# Fitting a helical minibinder to At1g23130

How does a small helical protein grip a surface that mixes oily side chains, charges and exposed backbone? Burying nonpolar groups is usually favorable, but every polar group taken out of water needs a new partner. This is the problem posed by a site, made largely of strands, on the plant protein At1g23130/T26J12_10.

Target sequence: MAQATRQSSLQGELEVDIEIKASAKKFHHMLSGRPQDVAKATPDIQGCALHEGEFGKVGSVIFWNYAIDGQPKVARERIEAVDQEKNLLVLRVIDGDLTKEFKSFLVTIQATPKLRGPGSVVKCHLKYERIDEKVAPPEKLLELFAKLTESMDEMLLSEV

Starting 79-residue binder: SREEKILEGMLEVLYEAFKDPKANAYVNFQEAFTKFLSSVDFTDDEGFEYFTAIAYVHYILLNSKEAREAFLRYYGGRR

Here is the predicted structure of the unmutated complex.
Amino acid sequence: MAQATRQSSLQGELEVDIEIKASAKKFHHMLSGRPQDVAKATPDIQGCALHEGEFGKVGSVIFWNYAIDGQPKVARERIEAVDQEKNLLVLRVIDGDLTKEFKSFLVTIQATPKLRGPGSVVKCHLKYERIDEKVAPPEKLLELFAKLTESMDEMLLSEV
Amino acid sequence: SREEKILEGMLEVLYEAFKDPKANAYVNFQEAFTKFLSSVDFTDDEGFEYFTAIAYVHYILLNSKEAREAFLRYYGGRR
């Protein structure tokens, strides 16, 4: 009883909503189809590389190089879903530093136009299972995403 | 050999990332590594192993002016 209950508590979800001035469609197109430009937005993402498939295509595998607390990290992620009408991107972590701490890790990012006025709300949802209770929830990754989103907004607004 | 070509390719990726101090080293790393991945018939696992190694070296060179300048002098002079 207690053992099973504790193991189920290793699953978790975190999310953040970030308001931006750019359109939801432009944000989604940059994130899903121009991830090399995403890396230009913040020094905390040092790079990405496409290994299989094409940017913006389901099944494609992307390598990411980023930093958390001054420590270099890598991730290998598969695009599981792209919905250009809903501005939705789903990425599954399949290898890298996150798999040392998480049995599973799914990132869902959706941009939604504001109901009134210009601009959008970007939601980043993390669904994960920790390998054990010593692993902290991935709050710092969500903080990185929030900073990235604000920087992407600035880049998109500077593009005509 | 294949291993020698891979090593030389990895060194070239690092050089392309840093050769122009006015350029964006992150963008140049991405472009050079993507081209390198396409030039060798890697499996996903091999490609990720080399990406991991070179990403850590790239980060070291980003954060150590001394190491970056030594690399550029040493490798750039031998190219």
């Amino acid at each position: 009883m207690a053992q099973a209950t504790r193991q189920s508590s290793l699953q978790g979800e975190l999310e953040v909503d970030i308001e931006i001035k750019a359109s939801a469609k432009k944000f989604h197109h940059m994130l899903s189809g121009r991830p090399q430009d995403v890396a230009k937005a913040t020094p905390d993402i040092q790079g990405c590389a496409l290994h299989e498939g094409e940017f913006g295509k389901v099944g494609s595998v992307i390598f990411w190089n980023y930093a958390i607390d001054g420590q270099p990290k890598v991730a290998r992620e598969r695009i599981e879903a792209v919905d250009q009408e809903k501005n939705l991107l789903v990425l599954r972590v399949i290898d890298g530093d996150l798999t040392k701490e998480f049995k599973s890790f799914l990132v869902t990012i959706q941009a939604t136009p504001k109901l009134r006025g210009p601009g959008s709300v970007v939601k980043c949802h993390l669904k994960y299972e920790r390998i054990d209770e010593k692993v902290a929830p991935p709050e710092k990754l969500l903080e990185l995403f929030a900073k990235l989103t604000e920087s992407m907004d600035e880049m998109l607004l500077s593009e005509v | 050999s294949r291993e020698e070509k891979i090593l030389e390719g990895m060194l070239e990726v690092l050089y392309e990332a840093f050769k122009d101090p006015k350029a964006n080293a992150y963008v140049n790393f991405q472009e050079a590594f993507t081209k390198f991945l396409s030039s060798v018939d890697f499996t996903d696992d091999e490609g990720f192993e080399y990406f991991t190694a070179i990403a850590y070296v790239h980060y070291i060179l980003l954060n150590s002016k001394e190491a970056r300048e030594a690399f550029l002098r040493y490798y750039g002079g031998r190219r």

All structures and outcomes here come from computation rather than measurement. Each round makes substitutions in the best binder so far, called the reference.

## Round 1: Y to R at position 56

Binder Y56 rests on target P72 and hydrogen-bonds to D97. Is the arginine variant predicted to bind worse than the reference?

Prediction: Yes, worse, so the start remains the reference. The variant cannot be placed reliably on the target, leaving the cause unclear.

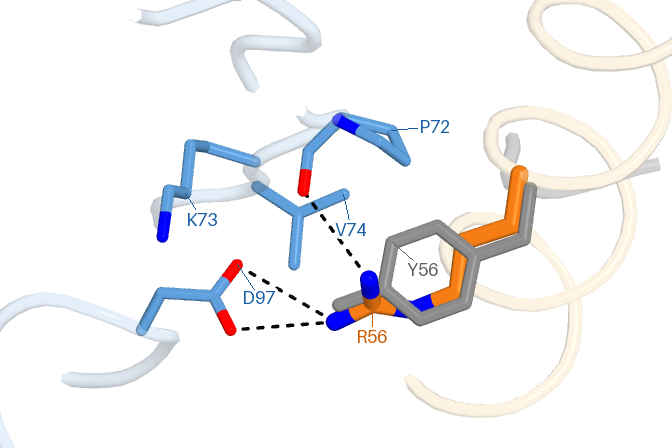
Y to R at position 56, with the old side chain gray, the new one orange, and target P72, V74 and D97 blue. These views use one predicted model apiece and draw its polar contacts as dashes; the discussion ignores those that don't recur across predictions.

## Round 2: Q to L at position 30, D to T at 44, G to M at 47

Binder Q30 touches target Q36, G47 and C48. Binder D44 hydrogen-bonds with target H51 and R76, while the binder's own G47 grazes target F63. Can you tell me whether predicted affinity is lost or gained?

Prediction: Much is lost, and the reference stands. No dependable complex emerges, and the blame cannot be assigned to any one substitution.

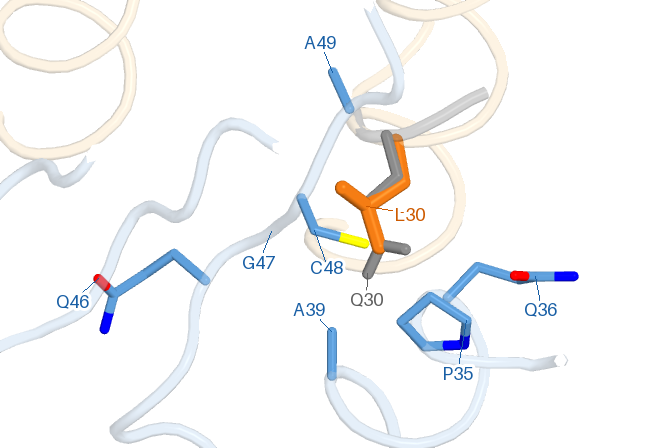
Q to L at position 30, overlaid on the earlier design's pose beside target Q36, G47 and C48.

## Round 3: Q to S at position 30

Here only binder Q30, lying against target Q36, G47 and C48, changes. Does serine enhance predicted affinity?

Prediction: No, it is comparable, and glutamine stays. S30 hydrogen-bonds to the target's C48 backbone, and binder T34 to its L50 backbone, but binder Y56 loses its bond to target D97. Gains and losses may cancel.

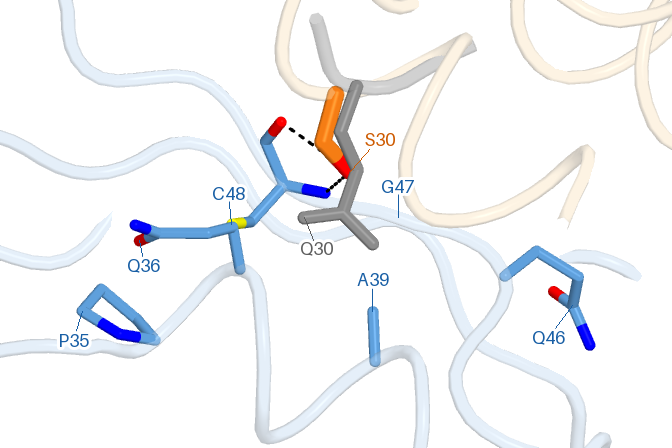
Q to S at position 30, near target Q36 and C48.

## Round 4: D to F at position 44, F to V at 51, Y to F at 59

Binder D44 bonds with target H51 and R76, and binder F51 covers target F63, W64, N65 and V74. Binder Y59 touches target Q46, A67 and P72 and hydrogen-bonds to the G70 backbone. Is modelled binding worse?

Prediction: Yes, far worse, and nothing is kept. No reliable pose is found. A charge, an aromatic ring and a hydroxyl vanish together, and any could matter.

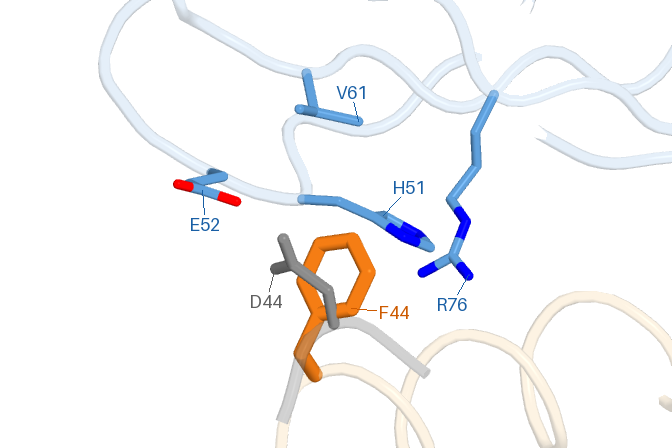
D to F at position 44, near target H51, V61 and R76.

## Round 5: T to F at position 52

Binder T52 sits against target V74. Would you expect phenylalanine to lose or gain affinity?

Prediction: It loses heavily, so threonine stays. The binder's placement becomes uncertain, perhaps because the ring cannot fit where threonine did.

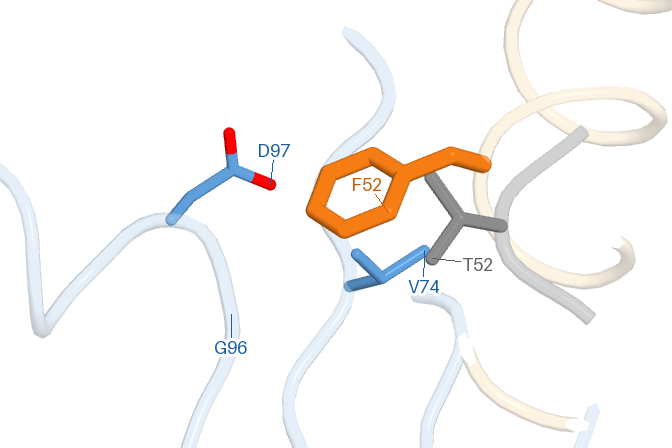
T to F at position 52, near target V74, G96 and D97.

## Round 6: Q to S at position 30, D to E at 44, Y to R at 56

Binder Q30 meets target Q36, G47 and C48; binder D44 meets target H51 and R76; binder Y56 meets target P72 and D97. Does changing all three enhance predicted affinity?

Prediction: Yes, greatly, and this becomes the reference. E44 forms salt bridges with target R76 and R78 and touches H51 and V61. S30 bonds to the target's C48 backbone, and R56 pairs with target D97.

Glutamate's extra methylene plausibly brings its charge within reach of both target arginines. Yet that substitution is never tested alone, and the others were individually neutral or harmful, so the credit belongs to the combination.

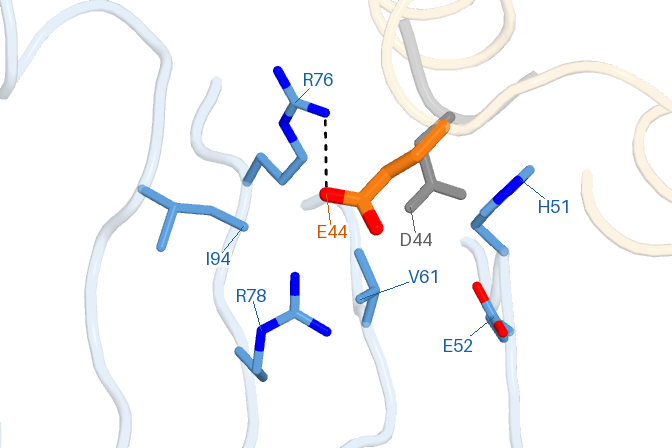
D to E at position 44, near target H51, R76 and R78.

## Round 7: S to Y at position 30

Binder S30 hydrogen-bonds to the target's C48 backbone. Is tyrosine predicted to bind worse?

Prediction: Yes, worse, and serine stays. Y30 leans on target Q36 and C48 without that bond, suggesting that a bulky ring suits this spot less than serine or flexible glutamine.

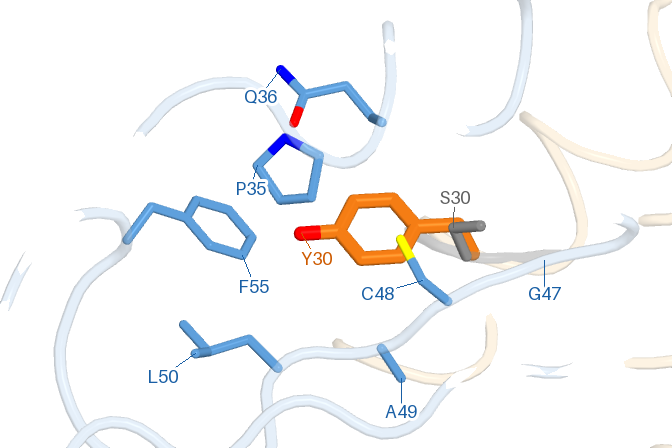
S to Y at position 30, near target Q36, C48 and L50.

## Round 8: G to L at position 47, F to M at 51, Y to L at 59

Binder G47 skims target F63, and binder F51 spans target A49, F63, W64, N65 and V74. Binder Y59 engages target G70 and P72. Please tell me: does computed affinity fall or rise?

Prediction: It falls sharply, and the reference holds. With no trustworthy pose, lost aromatic packing and crowding at position 47 both remain possible causes.

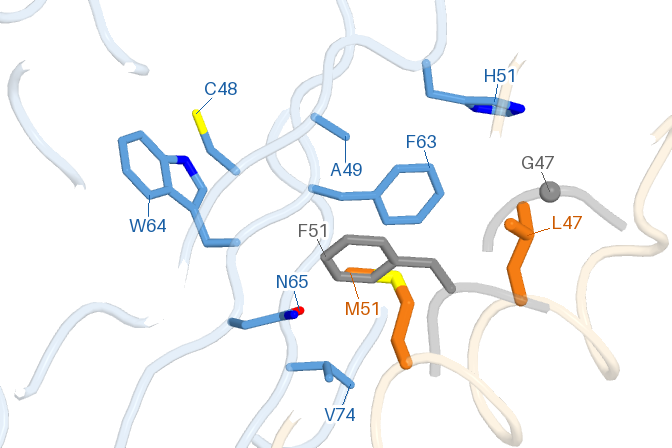
F to M at position 51 and G to L at 47, near target H51, F63 and V74.

## Round 9: G to A at position 47

Binder G47 hardly reaches target F63. Does adding a methyl group enhance predicted affinity?

Prediction: No, it is comparable, so glycine remains. A47 touches target H51 and F63 while binder E44 loses its packing against H51, possibly an even trade.

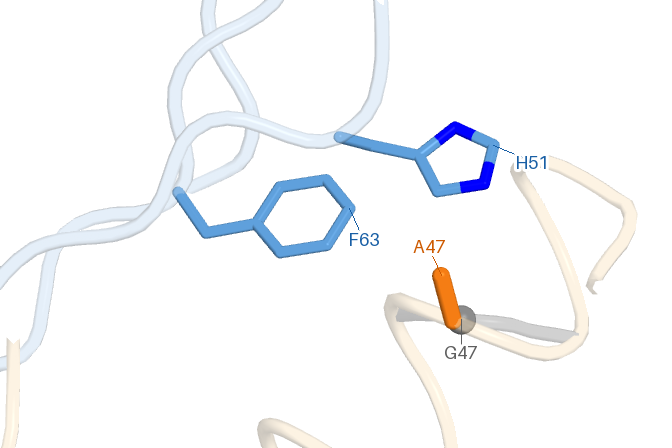
G to A at position 47, beside target H51 and F63.

## Round 10: A to S at position 55

Binder A55 lies against target N65. Is serine worse for modelled binding?

Prediction: No, it is equivalent, and alanine stays. S55 keeps the same contact, and its hydroxyl apparently adds little.

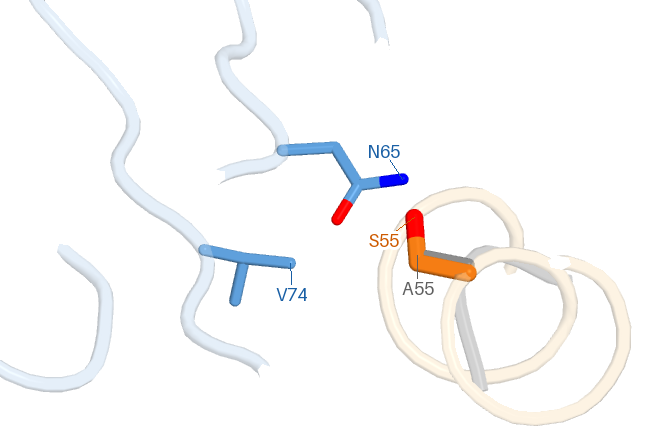
A to S at position 55, beside target N65 and V74.

## Round 11: E to L at position 44

Binder E44 pairs with target R76 and R78, though it lies near the target's negative E52. Would you expect leucine to lose or gain affinity?

Prediction: It loses a great deal, and glutamate stays. L44 touches target H51, E52 and V61 but cannot form salt bridges. Nonpolar packing seems a poor replacement for charge pairing here.

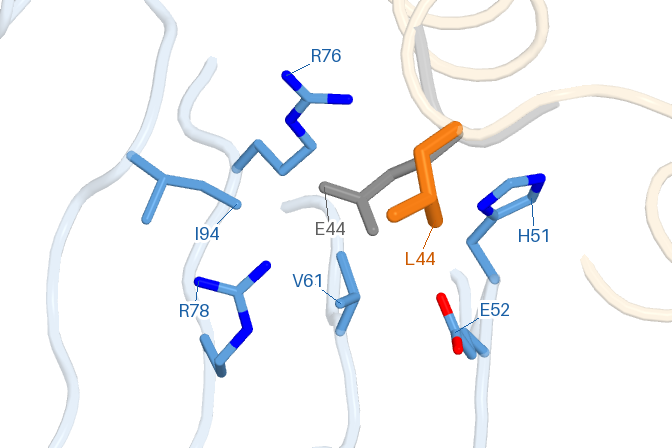
E to L at position 44, near target E52, R76 and R78.

## Round 12: F to A at position 33

Binder F33 rests on target A49. Does removing the ring enhance predicted affinity?

Prediction: Yes, and the variant becomes the reference. A33 only brushes target A49, and binder D45 now lies near the like-charged target D95. These contacts do not explain the gain.

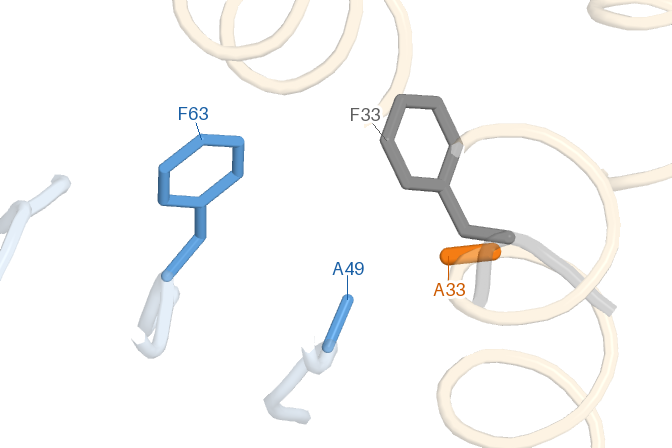
F to A at position 33, near target A49 and F63.

## Round 13: L to Q at position 37

Binder L37 nestles against target H51 and F63. Is glutamine predicted to bind worse?

Prediction: Yes, far worse, so leucine stays. No convincing pose results. A polar amide probably pays a price for leaving water to sit against these rings.

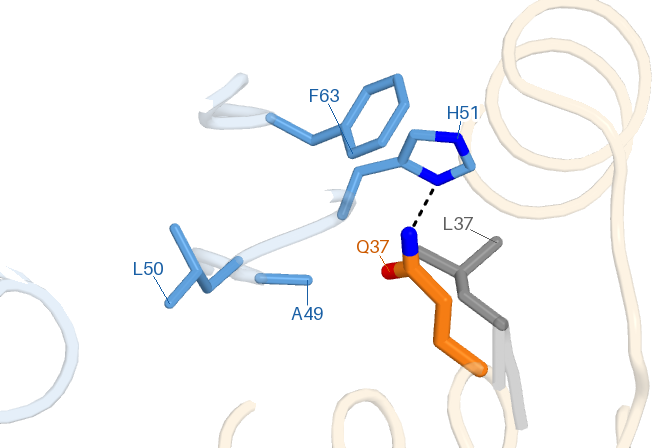
L to Q at position 37, near target H51 and F63.

## Round 14: Y to S at position 26

Binder Y26 contacts target A39, P43 and Q46. Can you say whether serine loses or gains predicted affinity?

Prediction: It gains, and is carried forward. Binder S26 and H58 both hydrogen-bond to the target's Q46 backbone, and binder Y59 reaches target A67. The smaller side chain may let its neighbors settle closer.

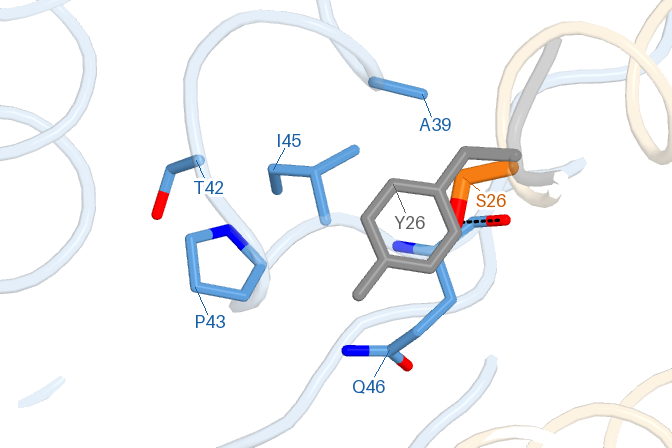
Y to S at position 26, near target A39, P43 and Q46.

## Round 15: V to M at position 27

Binder V27 touches target K40. Does methionine enhance computed affinity?

Prediction: No, it is comparable, and valine remains. M27 still meets only K40, so the extra length seems unused. Binder S30 and T34 lose hydrogen bonds to target Q36 at little apparent cost.

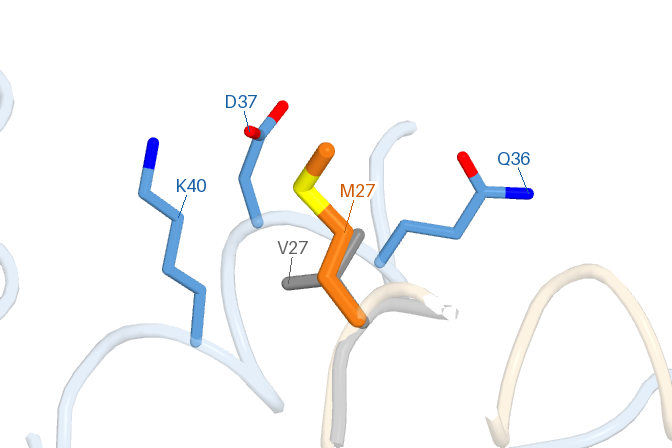
V to M at position 27, near target Q36 and K40.

## Round 16: R to E at position 56

In the current reference, binder R56 touches only target P72. Is predicted binding worse with the charge reversed?

Prediction: No, it is equivalent, and arginine stays. E56 makes no lasting target contact, suggesting that this position contributes little in this reference.

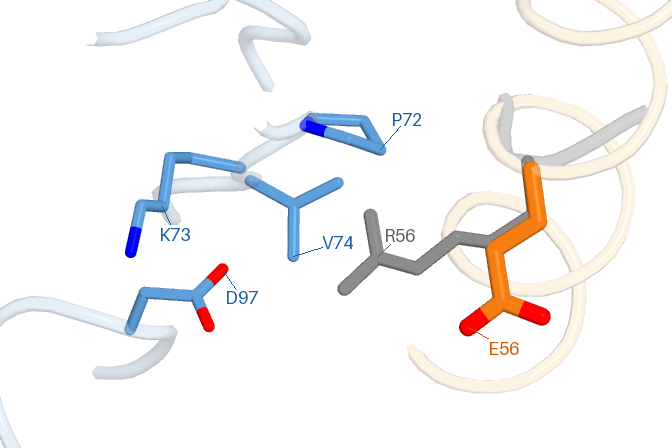
R to E at position 56, near target P72 and D97.

## Round 17: R to K at position 56

Binder R56, against target P72, is exchanged for another positive residue. Do you expect affinity to be lost or gained?

Prediction: Neither, so the reference stands. K56 touches target P72 and hydrogen-bonds to its backbone, a bond that may merely replace one with water.

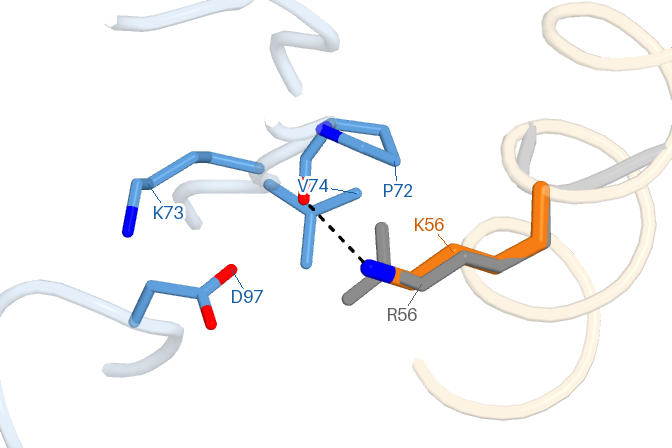
R to K at position 56, near target P72 and D97.

## What does this target want from a binder?

The best design is the round 14 variant, predicted to bind far better than the start. It carries Y to S at position 26, Q to S at 30, F to A at 33, D to E at 44 and Y to R at 56.

Final sequence: SREEKILEGMLEVLYEAFKDPKANASVNFSEAATKFLSSVDFTEDEGFEYFTAIARVHYILLNSKEAREAFLRYYGGRR

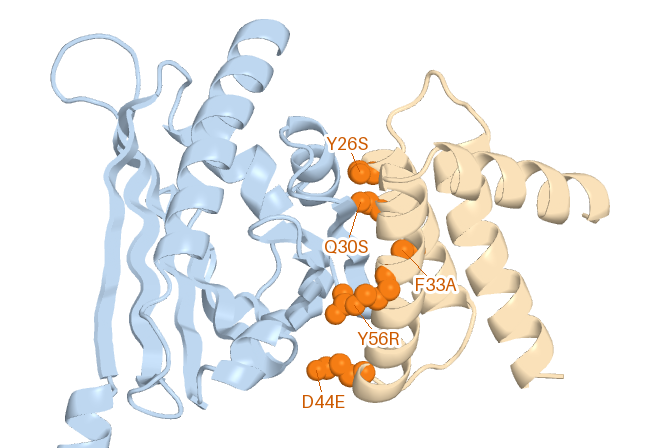
The final complex, with the target pale blue, the binder pale orange and side chains that differ from the start as orange spheres.

On the binder's third helix, the predictions favor glutamate at 44, reaching target R76 and R78, and strongly disfavor leucine there. Aromatic binder residues F48 and F51 cover the strands around target F63 and V74, while binder Y59 bonds to the target's G70 backbone. Keeping these rings is prudent, although F48 is never varied and the other two change only alongside other substitutions.

On the second helix, the predictions favor nonpolar leucine at 37 against target H51 and F63, alanine at 33, and serines at 26 and 30 that bond to the target's backbone, though serine at 30 alone gives no gain.

Binder positions 27, 47 and 55 tolerate the modest single substitutions tried. Position 56 depends on context: arginine hurts the starting design, yet either charge is tolerated in the final one. The predictions argue against large rings at 26, 30, 33 and 52, and against a polar amide at 37.